# Nanobody swaps against a clostridial DUF2922 protein

A lysine on a helix, just ahead of a loop bearing aspartate, isoleucine and phenylalanine, marks the site examined here on the DUF2922 domain-containing protein from Clostridia. All structures and outcomes below are computed predictions, untested by experiment.

Target: MSKTLELIFVNTAGSKVTLRVAEPRDNLLESEVRAVMEQIVAKDIFTSPGGSLVGVAGARLVSRDVTEMDIV

Starting nanobody: QVQLQESGGGLVQAGGSLRLSCAASGNTDSILVMGWYRQAPGKERELVASIFSIGIANYADSVKGRFTISRDNAKNTVYLQMNSLKPEDTAVYYCAAIDLRSPPFPLYDPRSYSYWGQGTQVTVSS

Residues are numbered sequentially along each chain, not by an antibody scheme. Every swap is in the nanobody's binding loops (CDRs), and each mutant is compared with the parent sequence, the best design so far. The starting nanobody has no reliable placement on the target, so its contacts are unknown.

## Mutant 1

Asparagine 58 to tyrosine in CDR2 accompanies serine 112 to arginine in CDR3. Carrying these larger side chains, the modelled complex appears less stable than the parent's, and both are dropped. No dependable contacts explain why.

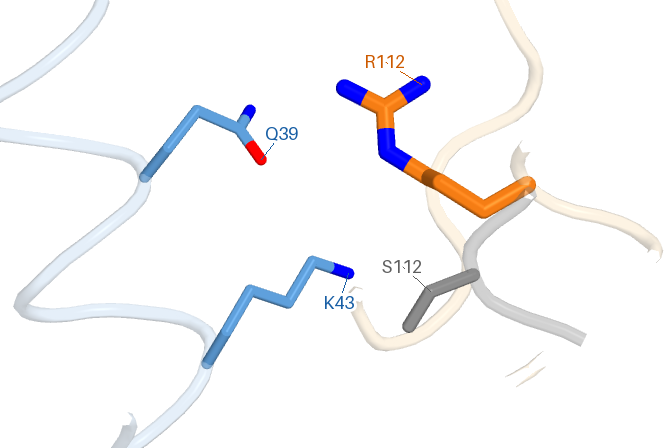
Serine 112 to arginine, with the old side chain gray, the new one orange, and target Gln39 and Lys43 blue. The close-ups each come from a single predicted structure, whose polar contacts are dashed; the discussion ignores those that don't recur across predictions.

## Mutant 2

The swaps are leucine 32 to arginine in CDR1, phenylalanine 52 to tyrosine and asparagine 58 to phenylalanine in CDR2, and proline 103 to lysine in CDR3. Predicted binding after these swaps is weaker. The mutant gains two positive charges but no settled position.

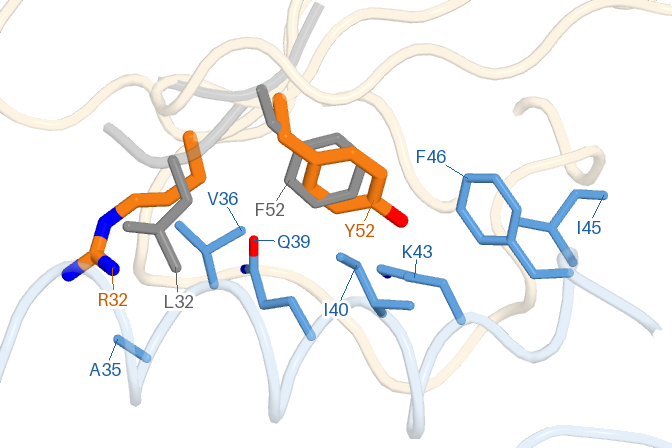
Phenylalanine 52 to tyrosine and leucine 32 to arginine, with target Val36, Lys43 and Phe46.

## Mutant 3

This mutant combines leucine 32 to methionine, isoleucine 54 to leucine, phenylalanine 105 to tryptophan and leucine 107 to tyrosine. In our computational screen, the set is predicted to weaken binding, although it largely preserves hydrophobic character.

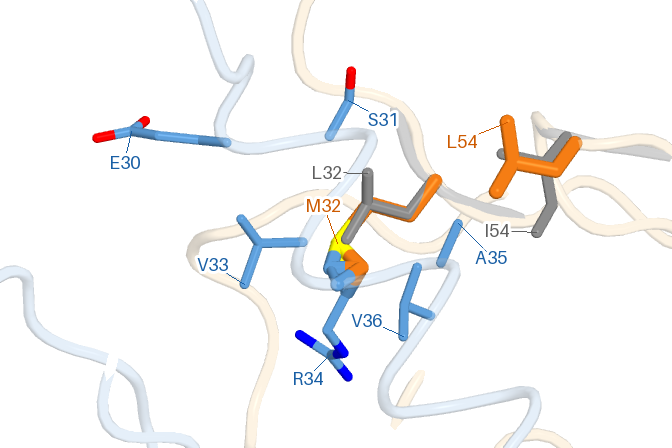
Isoleucine 54 to leucine and leucine 32 to methionine, parent overlaid on the new pose, with target Val33 and Val36.

## Mutant 4

Leucine 32 to valine joins three CDR3 swaps: proline 103 to glutamate, phenylalanine 105 to leucine and serine 112 to leucine. With them, the computed complex appears less stable than the parent's. Its geometry remains uncertain.

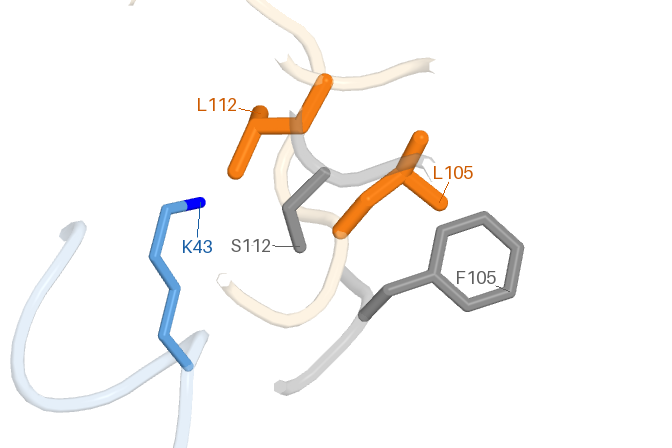
Phenylalanine 105 to leucine and serine 112 to leucine, with target Lys43.

## Mutant 5

Serine 53 to threonine adds a methyl group, and proline 106 to serine removes a backbone constraint. Binding is expected to be weaker, with no trustworthy interface to suggest a cause.

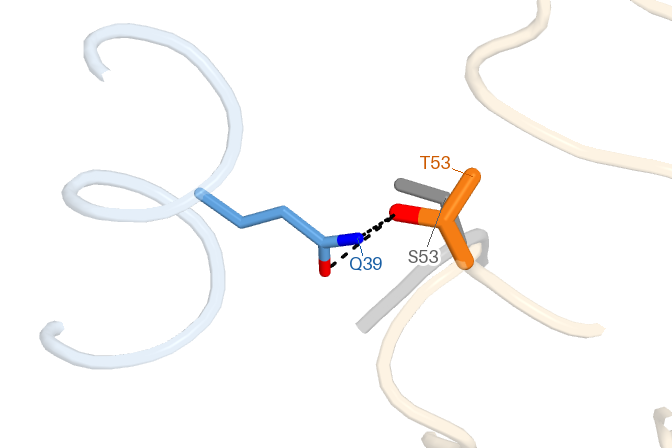
Serine 53 to threonine, parent overlaid on the new pose, with target Gln39.

## Mutant 6

The swaps are leucine 32 to valine, isoleucine 54 to threonine, isoleucine 98 to leucine and serine 112 to alanine. Our screen predicts weakened binding. Reduced hydrophobic surface at positions 32 and 54 may contribute, though neither swap is isolated.

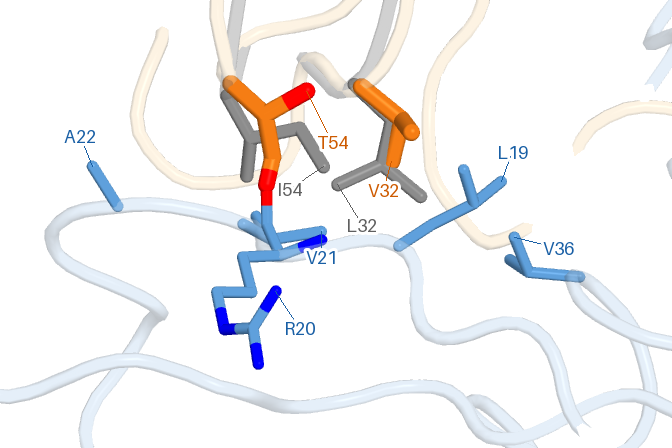
Isoleucine 54 to threonine and leucine 32 to valine, parent overlaid on the new pose, with target Leu19, Val21 and Val36.

## Mutant 7

Isoleucine 98 to valine shortens one CDR3 side chain, while leucine 107 to arginine charges another. Carrying both, the modelled complex appears less stable than the parent's.

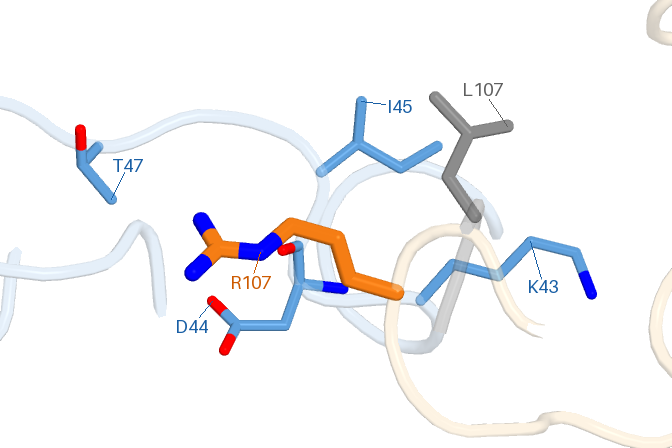
Leucine 107 to arginine, parent overlaid on the new pose, with target Asp44 and Ile45.

## Mutant 8

CDR3 receives isoleucine 98 to valine, aspartate 99 to asparagine, serine 102 to valine and phenylalanine 105 to leucine. Predicted binding is weaker, and the nanobody's orientation stays unresolved.

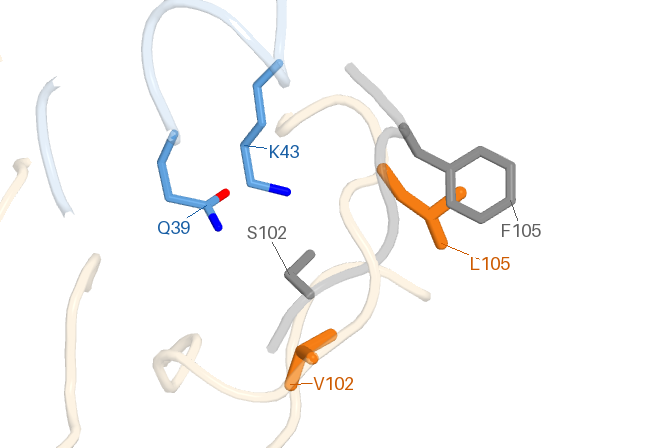
Phenylalanine 105 to leucine and serine 102 to valine, with target Gln39 and Lys43.

## Mutant 9

Isoleucine 56 to leucine moves a side-chain branch, and aspartate 99 to valine removes a charge. In our screen, the pair is predicted to leave binding about unchanged. The parent sequence is retained.

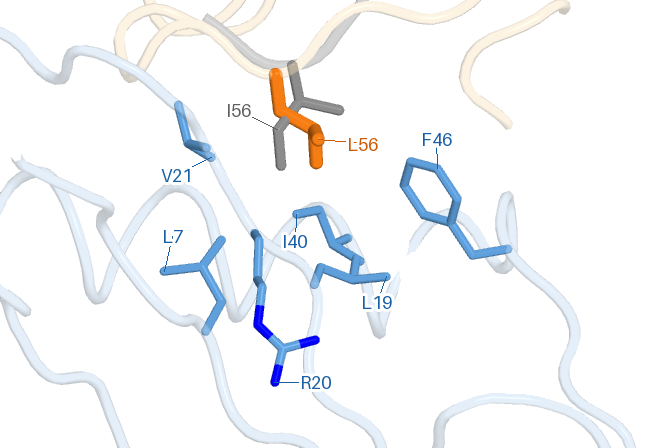
Isoleucine 56 to leucine, with target Leu19, Val21 and Phe46.

## Mutant 10

Proline 106 to tryptophan and serine 112 to tyrosine add aromatic bulk to CDR3. With these swaps, the computed complex appears less stable than the parent's. Neither aromatic group has an identifiable partner.

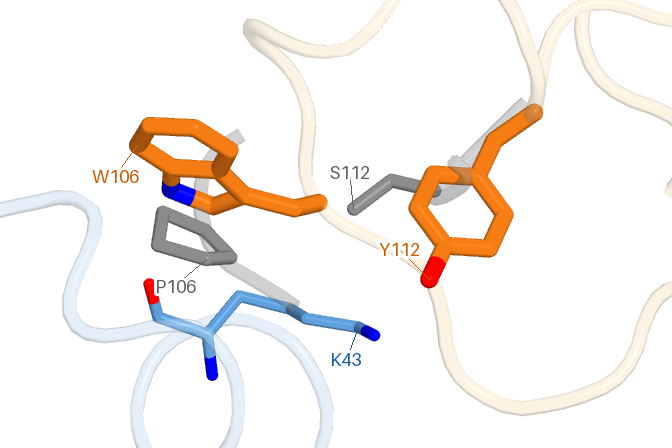
Proline 106 to tryptophan and serine 112 to tyrosine, with target Lys43.

## Mutant 11

This mutant carries leucine 32 to alanine, serine 53 to glutamine, proline 104 to threonine and phenylalanine 105 to histidine. Binding after this shift toward polar side chains is predicted to be weaker.

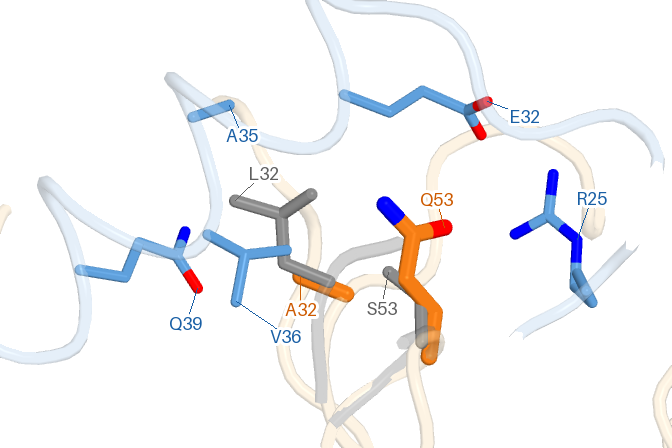
Serine 53 to glutamine and leucine 32 to alanine, with target Arg25, Glu32 and Val36.

## Mutant 12

Phenylalanine 52 to tyrosine accompanies proline 103 to isoleucine, proline 104 to glutamine and proline 106 to arginine. Our screen predicts that they weaken binding. Removing three prolines may loosen CDR3, but no reliable structure links that to the result.

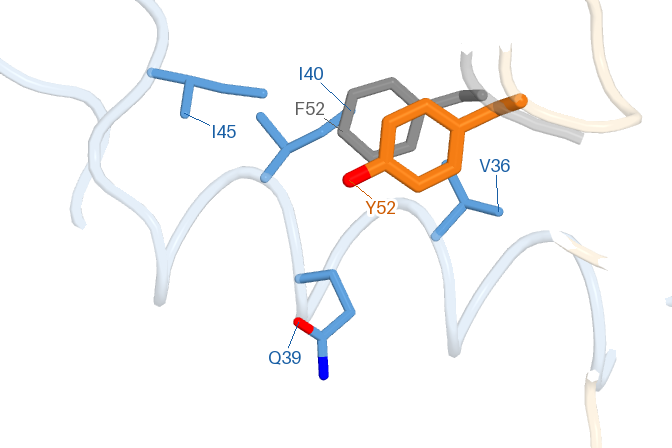
Phenylalanine 52 to tyrosine, with target Ile40 and Ile45.

## Mutant 13

The swaps are phenylalanine 52 to leucine, phenylalanine 105 to tyrosine, leucine 107 to proline and serine 112 to asparagine. Carrying them, the modelled complex appears less stable than the parent's. Proline cannot donate a backbone hydrogen bond, though its role here is unclear.

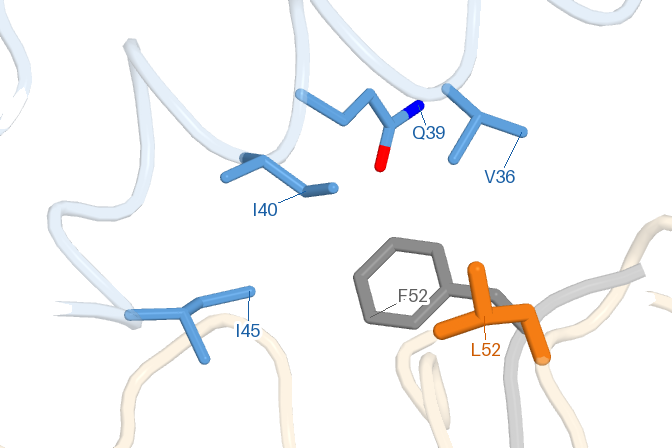
Phenylalanine 52 to leucine, with target Ile40 and Ile45.

## Mutant 14

Leucine 32 to tryptophan joins leucine 100 to valine, serine 102 to asparagine and serine 112 to arginine. Computed binding is weaker. Both larger and smaller residues at position 32 have now fared poorly, always alongside other swaps.

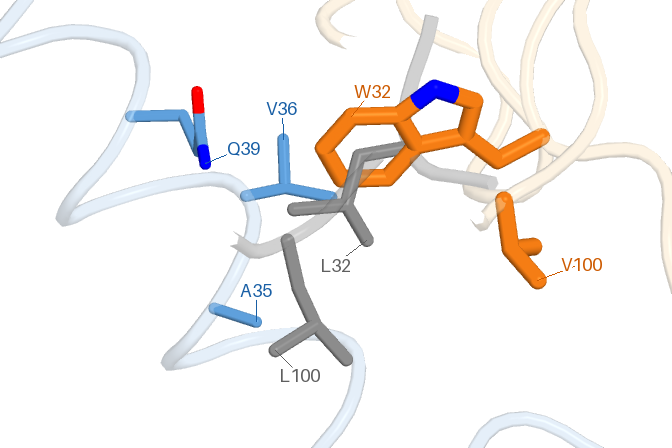
Leucine 32 to tryptophan and leucine 100 to valine, with target Ala35, Val36 and Gln39.

## Mutant 15

Serine 53 to threonine and isoleucine 54 to valine come with leucine 107 to phenylalanine and serine 112 to leucine. In our screen, they are predicted to weaken binding, again without a defined interface. The starting nanobody remains the parent sequence.

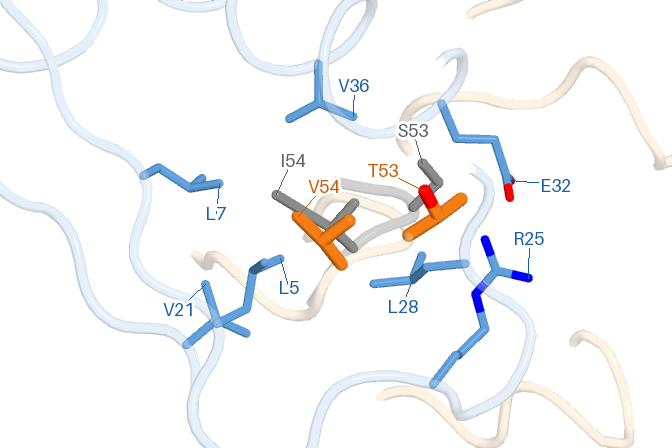
Isoleucine 54 to valine and serine 53 to threonine, with target Arg25, Leu28 and Val36.

## Mutant 16

Isoleucine 56 to methionine in CDR2 accompanies proline 104 to arginine, phenylalanine 105 to glycine and proline 106 to arginine in CDR3. The old residues have no assignable contacts. Carrying these swaps, the modelled complex appears far more stable, and this mutant becomes the parent sequence.

The nanobody now has a well-defined position. Its Met56 rests against target Leu19, Val21 and Phe46, where a flexible hydrophobic chain may fit well. Arg104 hydrogen-bonds to the backbone of target Ala42 and lies against Lys43, while Gly105 makes a backbone-to-backbone hydrogen bond with that lysine. Arg106 forms a salt bridge with target Asp44, hydrogen-bonds to its backbone and to target Ser52, and leans on Phe46.

The arginines plausibly complement the acidic side chain and backbone carbonyls here, and glycine may let the two backbones approach. No single swap can take the credit, and Arg106 also occurs in the unfavorable mutant 12.

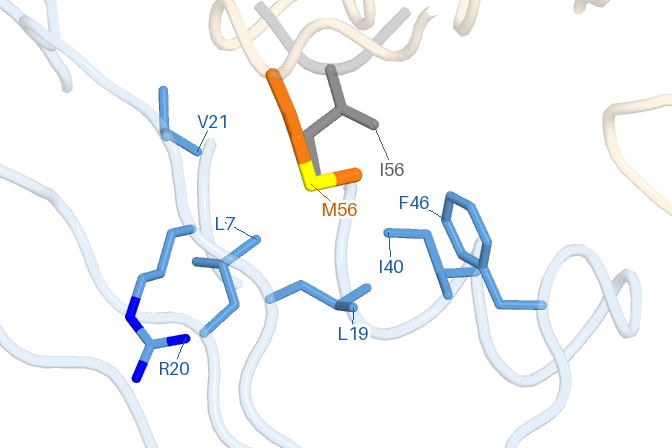
Isoleucine 56 to methionine, with target Leu19, Val21 and Phe46.

## Mutant 17

Threonine 28 to isoleucine in CDR1 and alanine 57 to isoleucine in CDR2 replace residues with no persistent target contact. Predicted binding after these swaps is stronger, and both enter the parent sequence.

Neither isoleucine touches the target consistently. Elsewhere, the backbone of nanobody Ser53 gains a hydrogen bond to target Arg25, while Arg106 loses its bond to target Ser52. An indirect effect on loop shape is possible, but the contacts do not settle the cause.

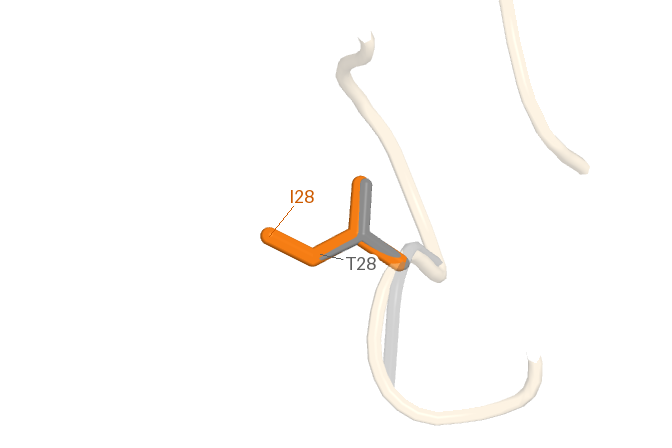
Threonine 28 to isoleucine, with no target residue near enough to draw.

## Mutant 18

The swaps are leucine 32 to tyrosine, phenylalanine 52 to tyrosine, arginine 104 to tryptophan and leucine 107 to tyrosine. In the parent, Leu32 touches target Val36, Gln39 and Lys43, and Phe52 sits against target Ile40, Ile45 and Phe46. Arg104 contacts target Ala42 and Lys43 and forms a salt bridge with Asp44. Leu107 meets target Ile45 and Phe46, bonding backbone to backbone with the former.

Our screen predicts greatly weakened binding, so the parent stays. The mutant has no reliable placement. Tryptophan cannot keep the salt bridge, and three tyrosines may crowd a largely nonpolar surface.

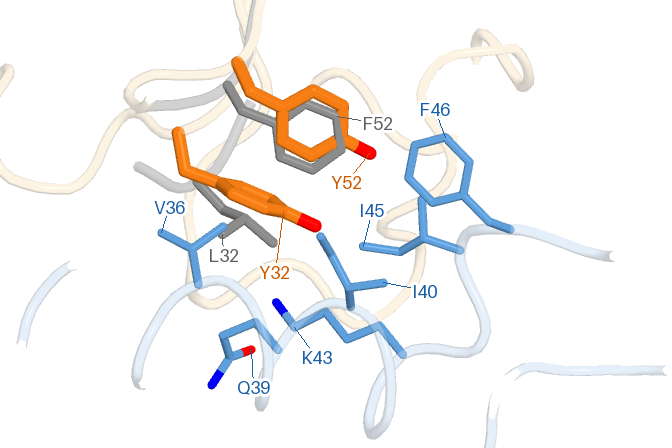
Phenylalanine 52 to tyrosine and leucine 32 to tyrosine, with target Val36, Ile40, Lys43 and Phe46.

## Mutant 19

This mutant combines phenylalanine 52 to leucine, isoleucine 54 to valine, leucine 100 to phenylalanine and serine 102 to asparagine. In the parent, Phe52 covers target Ile40, Ile45 and Phe46, Ile54 touches target Leu28, Glu32 and Val36, and Leu100 touches target Gln39. The backbones of Leu100 and Ser102 hydrogen-bond to target Lys43.

With these swaps, the computed complex appears far less stable, and they are dropped. The defined interface disappears. Smaller CDR2 side chains may leave gaps, while larger CDR3 ones may disturb the loop around the lysine.

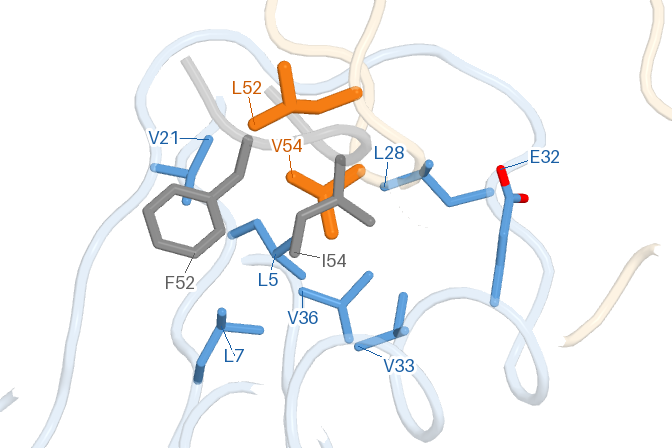
Isoleucine 54 to valine and phenylalanine 52 to leucine, with target Leu28, Glu32 and Val36.

## What the target asks of a binder

Mutant 17 is the best design, with predicted binding far stronger than at the start. Its six swaps introduce Ile28, Met56, Ile57, Arg104, Gly105 and Arg106.

Final nanobody: QVQLQESGGGLVQAGGSLRLSCAASGNIDSILVMGWYRQAPGKERELVASIFSIGMINYADSVKGRFTISRDNAKNTVYLQMNSLKPEDTAVYYCAAIDLRSPRGRLYDPRSYSYWGQGTQVTVSS

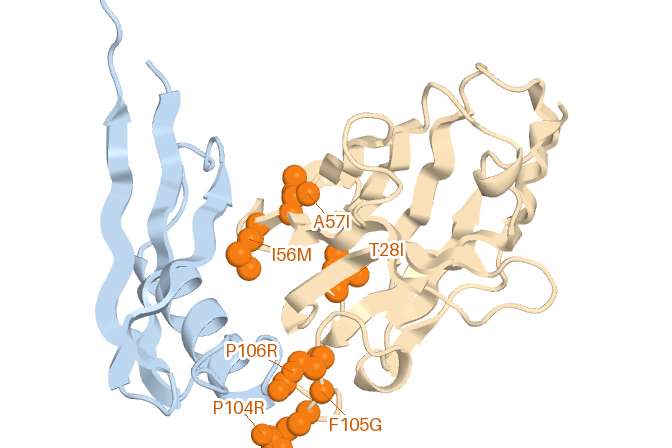
The final complex, with the target pale blue, the nanobody pale orange and side chains differing from the start as orange spheres.

The predictions favor hydrophobic side chains at nanobody Leu32, Phe52, Ile54, Met56 and Leu107, covering a target surface that includes Leu19, Val21, Val36, Ile40, Ile45 and Phe46. They also favor a CDR3 that surrounds target Lys43, with Ile98 against it and backbone hydrogen bonds from positions 99, 100, 102 and 105. Arginines at 104 and 106, flanking a glycine, pair with target Asp44. Ile28 and Ile57 are favored as a pair, apparently indirectly.

The predictions argue against replacing Arg104 with an aromatic residue, or changing the size, shape or polarity of residues 32, 52, 54 and 107. Every mutant altering nanobody Ser112 also fares worse, with no contact to explain it. Because all swaps come in groups, these preferences are firmer for combinations than for any single position.